The target is the plasmid stabilization system protein ParE from Verrucomicrobiales.

Target sequence: MSSFELTYLADQDLEGIALYTLERWDEDQADKYLSAFDTHFEEIAEGYLHTRSFFKHRDDVRFSKCQKHVVFHLVREDEPPLILAVFHESMELMSRLKNRLEELD

Starting minibinder sequence: QRSPRMLRILILYEPQKASPEKQIEIARILEEISGLKVELDNGQPTREHLQAVMSKMSKAQLEEALAKARAL

In silico complex, binder last:
């Protein structure tokens, strides 16, 4: 059993990030950037990372920063944290995450 | 060193710079290594068909596939 899980759409976010970095940088830089997310997800799962509640009215959707991206995850009872999205920090995060939650439903 | 996710991405991006013939050759490499069939659409593998096969391949198989794709 994995220490964390990703939604299909979060996997697509990571793929897009990797493709973008491969076009701009070399493979070593792309690999380092992408690998940092896996390390970050493990830190979320272990409870080592300081994360913040994203919505005022619920505490289970959390966010944290990794490099130039913001990672959103769902805290679940008796299940691994679920990575919902990895959005670039310059995006309109509130609207993007609300749309993402509707797509996952 | 590289994750399976990164290996799959790299294999998908070899044909992005390449001719339709190279894309077919990459599909054949994946079939040979995995023992699975890569479906073709109008004589060409699609990204979805390649991903479906690669999702079932081990890290070692993906490393071998990438090395062979780069030797084309």

All structures and binding effects described here are computed predictions, and none comes from a laboratory test.

## L10F+L12V

In the binder's first helix, L10 rests against the target's L22 and E27, while L12 only grazes the target's E15. Is L10F+L12V predicted to be affinity-enhancing, affinity-reducing or affinity-neutral?

Affinity-neutral, so the starting design remains the current lead. F10 meets the same two residues, V12 makes no lasting contact, and the binder's M6 loses touch with L22. The ring seems to do little that leucine does not.

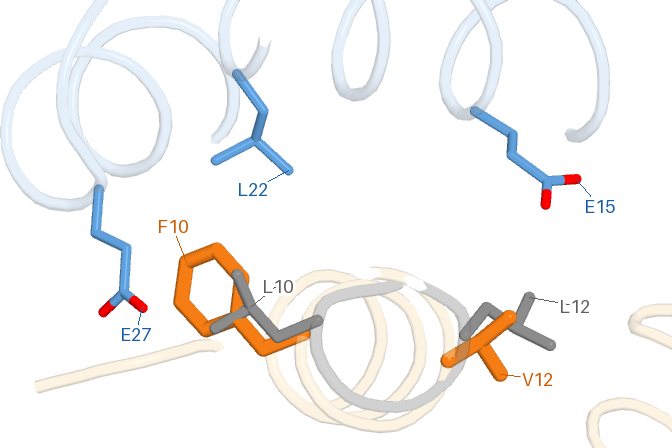
L10F+L12V near target E15, L22 and E27, with old side chains gray, new ones orange and target residues blue. These views use one predicted model apiece and draw its polar contacts as dashes; the discussion ignores those that don't recur across predictions.

## S3R+L10R

The binder's S3, in the opening loop, brushes target D38, and L10 lies against L22 and E27. How is binding affected by S3R+L10R?

Negatively, in the prediction, and the variant is dropped. It has no reliable placement on the target. A charge beside the hydrophobic L22 may be costly, but either arginine could be responsible.

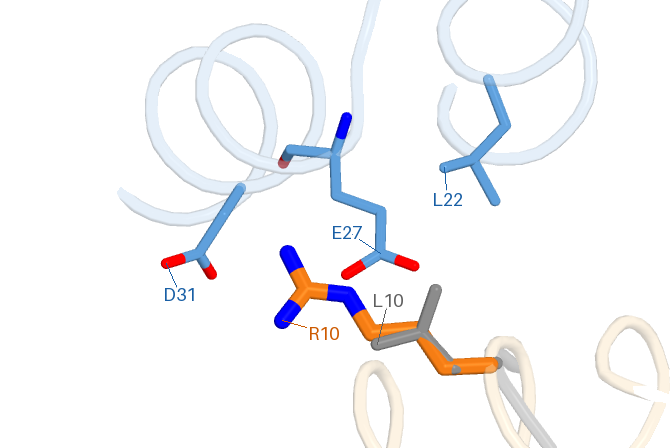
L10R laid onto the earlier design's pose, with target L22, E27 and D31.

## R5Y+L10N

The binder's R5, in helix 1, forms salt bridges with target D11 and D38 and leans on L14, while L10 touches L22 and E27. Would the R5Y+L10N variant lose its grip?

No, its predicted grip stays about the same, and the current lead stands. Y5 hydrogen-bonds to D11 and lies against L14, E15 and L34, and N10 hydrogen-bonds to E27. These contacts may offset the lost salt bridges.

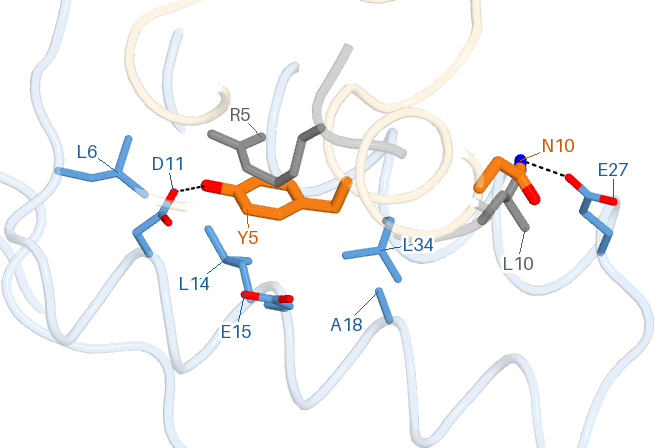
R5Y+L10N among target D11, L14, E15, E27 and L34.

## M6F+Y13H

In binder helix 1, M6 sits against target L22, A30, D31 and L34, and Y13 against L19. If M6F+Y13H were made, would binding suffer?

No, binding is predicted to improve, and this variant becomes the current lead. F6 covers the same largely hydrophobic patch, while H13 keeps L19 and adds a hydrogen bond to E15. The rigid ring, the new bond or both could account for the gain.

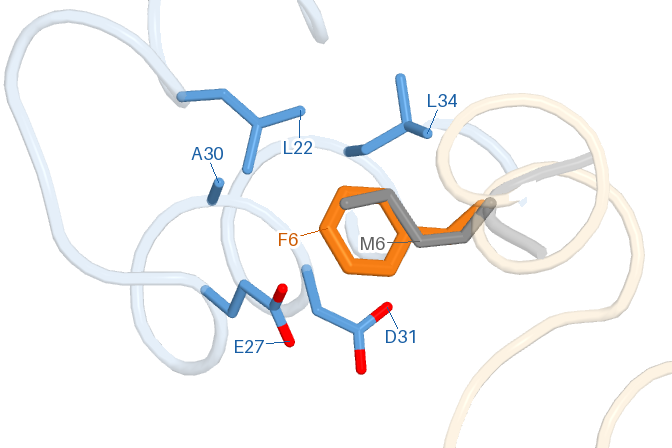
M6F against target L22, A30, D31 and L34.

## Q51R

The binder's Q51, in helix 3, only just reaches target E15. Does Q51R leave it binding better or worse than the current lead?

Neither: predicted binding looks about equal, and the mutation is set aside. R51 does form a salt bridge with E15. The binder's R47 already pairs with that glutamate, which may limit the value of a second partner.

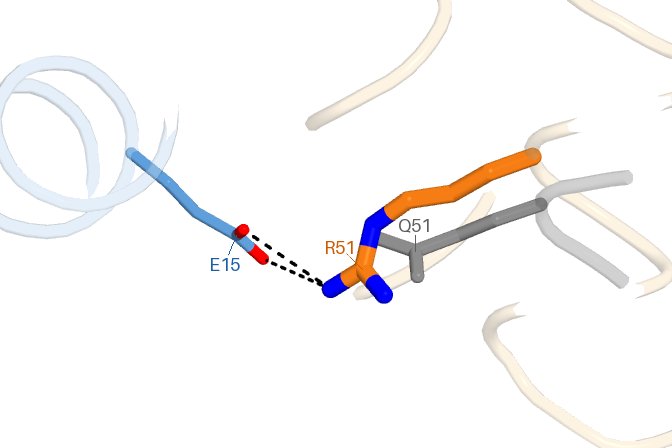
Q51R beside target E15.

## R5K+R70A

The binder's R5 pairs with target D11 and D38 and touches L14 and L34, while R70, in helix 4, pairs with E27. Where does R5K+R70A fall: affinity-enhancing, affinity-reducing or affinity-neutral?

Strongly affinity-reducing, by prediction, so it is discarded. No dependable bound structure emerges. Lysine keeps the charge but lacks arginine's broad hydrogen-bonding tip, and alanine cannot form a salt bridge, so both mutations are suspects.

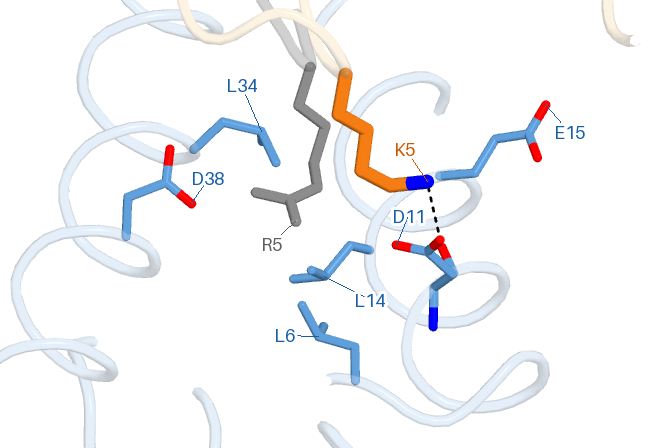
R5K with target D11, L14, L34 and D38.

## R47M+R70Y

The binder's R47, in helix 3, makes a salt bridge with target E15, as R70 does with E27. What does R47M+R70Y do to binding?

It greatly weakens predicted binding, and the current lead stays. The variant's position on the target is uncertain. Removing two positive charges that face an acidic surface is a plausible cause. Losing R70 is common to this variant and the previous one, though neither isolates it.

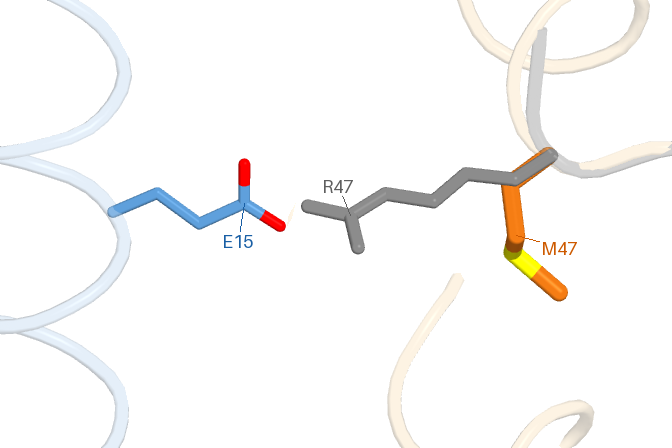
R47M laid onto the earlier design's pose, near target E15.

## E25K

The binder's E25 lies in helix 2 and has no stable contact with the target. Would E25K loosen the grip?

No, the modelled grip is much the same, and the mutation is not kept. K25 makes no stable contact either. A positive charge apparently does little this far from an acidic partner.

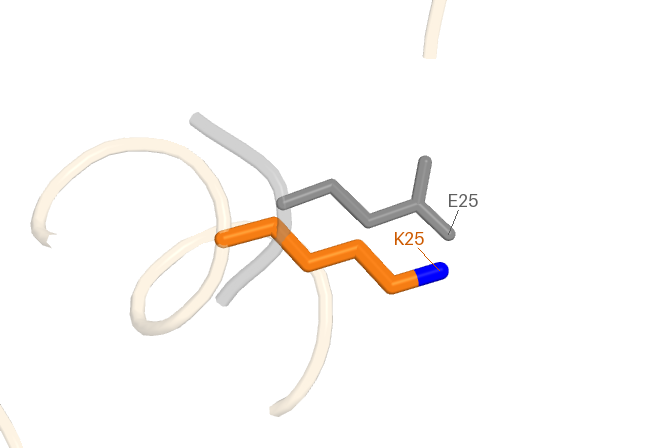
E25K, with no target residue close enough to draw.

## F6M+R47P

The binder's F6 touches target L22, A30, D31 and L34, and R47 pairs with E15. Would binding suffer with F6M+R47P?

No, it is predicted to hold steady, and the current lead keeps F6 and R47. M6 retains every partner but L22, P47 leaves the interface, and the binder's R2 settles against D28. Unless the effects cancel, neither the ring at 6 nor the salt bridge from 47 seems essential.

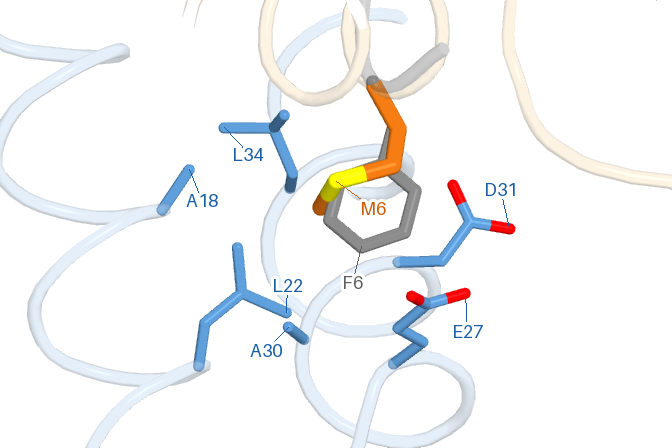
F6M near target L22, A30, D31 and L34.

## I9W+Q51R

In binder helix 1, I9 contacts target E15 and A18, while Q51 skims E15. Does I9W+Q51R bind better or worse than the current lead?

Better, in the prediction, and both mutations are carried forward. W9 keeps E15 and A18 and extends to L14 and L34, which the binder's R5 no longer touches. R51 pairs with E15 and hydrogen-bonds to Y8. Elsewhere, H13 reaches L22 as F6 leaves it, and the binder's K17 pairs with E23.

Since Q51R alone changed little, the large tryptophan ring covering two leucines is the likelier source of the gain, though the mutations may cooperate.

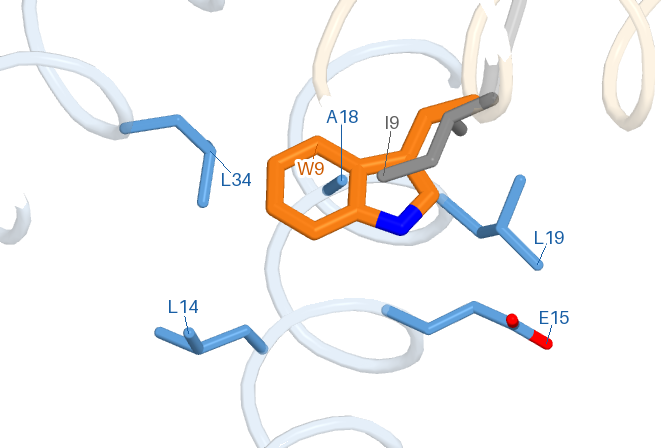
I9W against target L14, E15, A18 and L34.

## R5F+R51M

The binder's R5 pairs with target D11 and D38, and R51 engages E15 and Y8. Does R5F+R51M enhance affinity, reduce it or leave it alone?

It reduces predicted affinity sharply and is rejected. The complex cannot be modelled with confidence. Both new side chains are nonpolar, which probably leaves acidic groups without partners. The tyrosine tolerated earlier at position 5 could still hydrogen-bond to D11, but with R51 also changed, the blame cannot be divided.

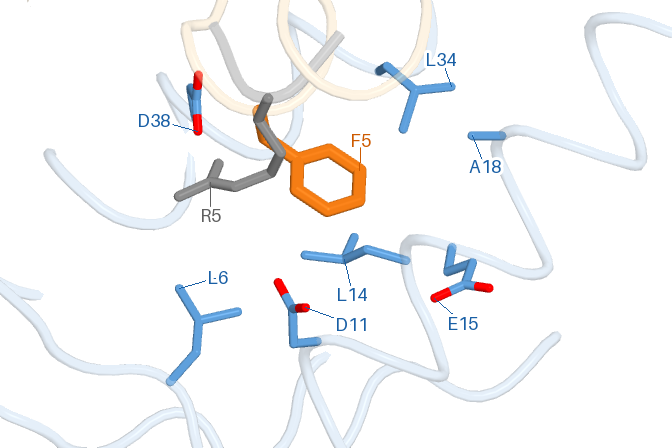
R5F among target D11, L14, L34 and D38.

## R47P

In the current lead, the binder's R47 now rests on target L19. How does R47P by itself affect binding?

It doesn't, really, as far as the prediction goes, and R47 stays. P47 has no lasting contact, and the salt bridge from binder K17 to target E23 disappears. With R51 attending to E15, R47 looks dispensable.

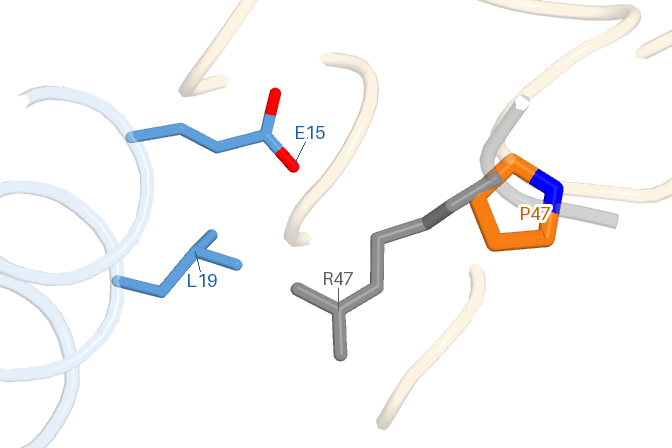
R47P near target E15 and L19.

## W9I+H13F

The binder's W9 spans target L14, E15, A18 and L34, while H13 touches L19 and L22 and now hydrogen-bonds to E23. Would the W9I+H13F variant lose grip?

Yes, its predicted grip loosens, so the current lead stands. I9 reaches only E15 and A18, and F13 lies against E15 and L19 with no hydrogen bond. The binder's R2 also loses its salt bridges with D28 and D31. Reduced hydrophobic cover and lost polar contacts may both contribute.

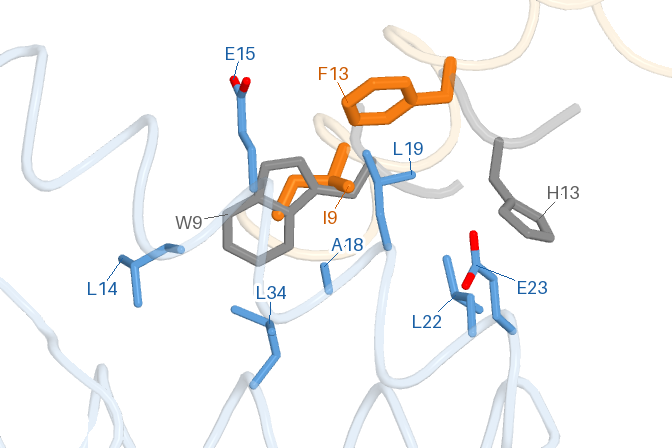
W9I+H13F with target L14, E15, A18, L19, E23 and L34.

## W9V

Here only the binder's W9 changes, the residue covering target L14, E15, A18 and L34. Would binding suffer with W9V?

Yes, it is predicted to suffer, and W9 is retained. V9 touches E15, A18 and L19 but falls short of L14 and L34, as isoleucine did. This single mutation shows that the tryptophan matters, probably because small branched side chains cannot span the patch.

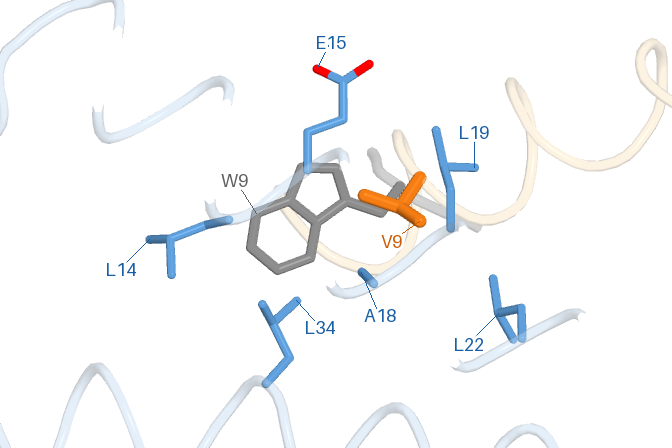
W9V near target L14, E15, A18, L19 and L34.

## P15F

The binder's P15, in helix 1, has no stable contact with the target. Does P15F leave binding better or worse?

Far better, by prediction, and it becomes the current lead. The contacts do not explain this: F15 has no stable target contact either, and the salt bridge from binder K17 to target E23 is lost. Proline cannot donate a backbone hydrogen bond, so replacing it may steady the main binding helix, or the ring may improve the binder's own packing.

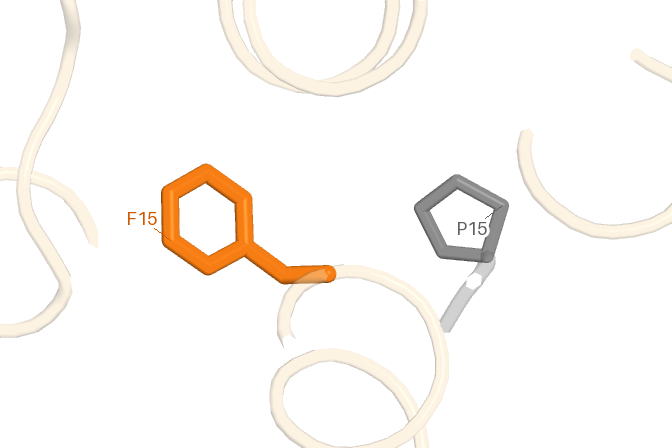
P15F, with the old binder laid onto the new pose and no target residue close enough to draw.

## R47P+H49G

In binder helix 3, R47 now only brushes target E15 and L19, and H49 makes no lasting contact. Is R47P+H49G affinity-enhancing, affinity-reducing or affinity-neutral?

Affinity-neutral in the model, and it is not adopted. Neither new residue engages the target, while R51 sits more closely against E15. Proline and glycine often destabilize helices, but these positions appear to contribute little to binding.

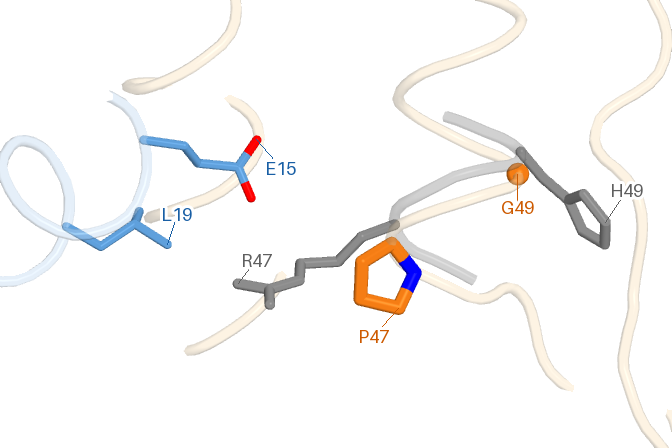
R47P+H49G near target E15 and L19.

## R70E

The binder's R70 still forms its salt bridge with target E27. How is binding affected by R70E?

Negatively, the prediction says, so R70 stays. E70 puts a negative charge next to E27, and the binder's R2 loses its hold on D31. Attraction has probably turned into repulsion. This fits the two earlier variants lacking R70, although their larger losses suggest that the accompanying mutations or the earlier background also mattered.

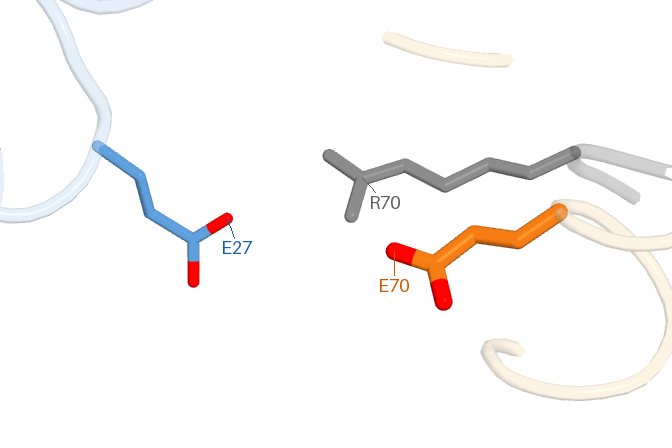
R70E beside target E27.

## E25K on the current lead

The binder's E25 remains without a stable target contact in helix 2. Would E25K cost the current lead any grip?

No, the predicted grip is essentially unchanged, and E25 is kept. K25 again finds no partner, and the binder's R51 nestles against E15. Position 25 seems too remote for its charge to count.

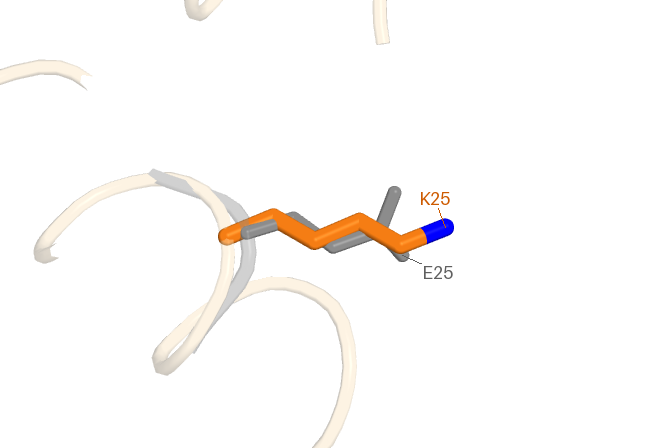
E25K on the current lead, with no target residue within drawing range.

## What this target wants from a binder

The best design carries M6F+I9W+Y13H+P15F+Q51R. It is predicted to bind far better than the starting design, with a confidently modelled interface.

Final sequence: QRSPRFLRWLILHEFQKASPEKQIEIARILEEISGLKVELDNGQPTREHLRAVMSKMSKAQLEEALAKARAL

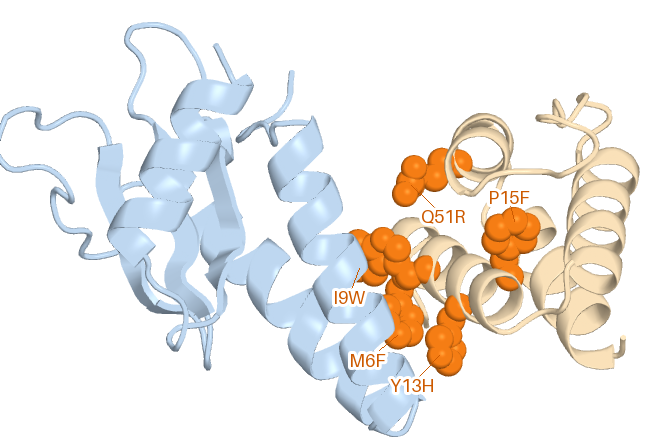
The whole final complex, with the target pale blue, the binder pale orange and side chains that differ from the start as orange spheres.

The predictions favor a binder helix that covers the target's hydrophobic residues, flanked by arginines that meet its acidic ones. Binder position 9 wants a large aromatic side chain, with tryptophan spanning target L14, E15, A18 and L34. F6 sits on A30 and D31, and L10 on L22 and E27, though both positions accept substitutes in variants with a second mutation. H13 touches L22 and hydrogen-bonds to E23, but its contribution is never isolated. At binder position 15, phenylalanine is strongly favored over proline despite making no stable target contact.

Around this core, the binder's R2 pairs with target E27, D28 and D31, R5 with D38, R51 with E15 and R70 with E27, while E48 hydrogen-bonds to Y8. Of these, only R70 is shown to matter by a single mutation.

The predictions argue against a small side chain at 9, a negative charge at 70, arginines at both 3 and 10, and replacing two interface arginines at once. The substitutions tried at binder positions 25, 47 and 49 offer no predicted gain.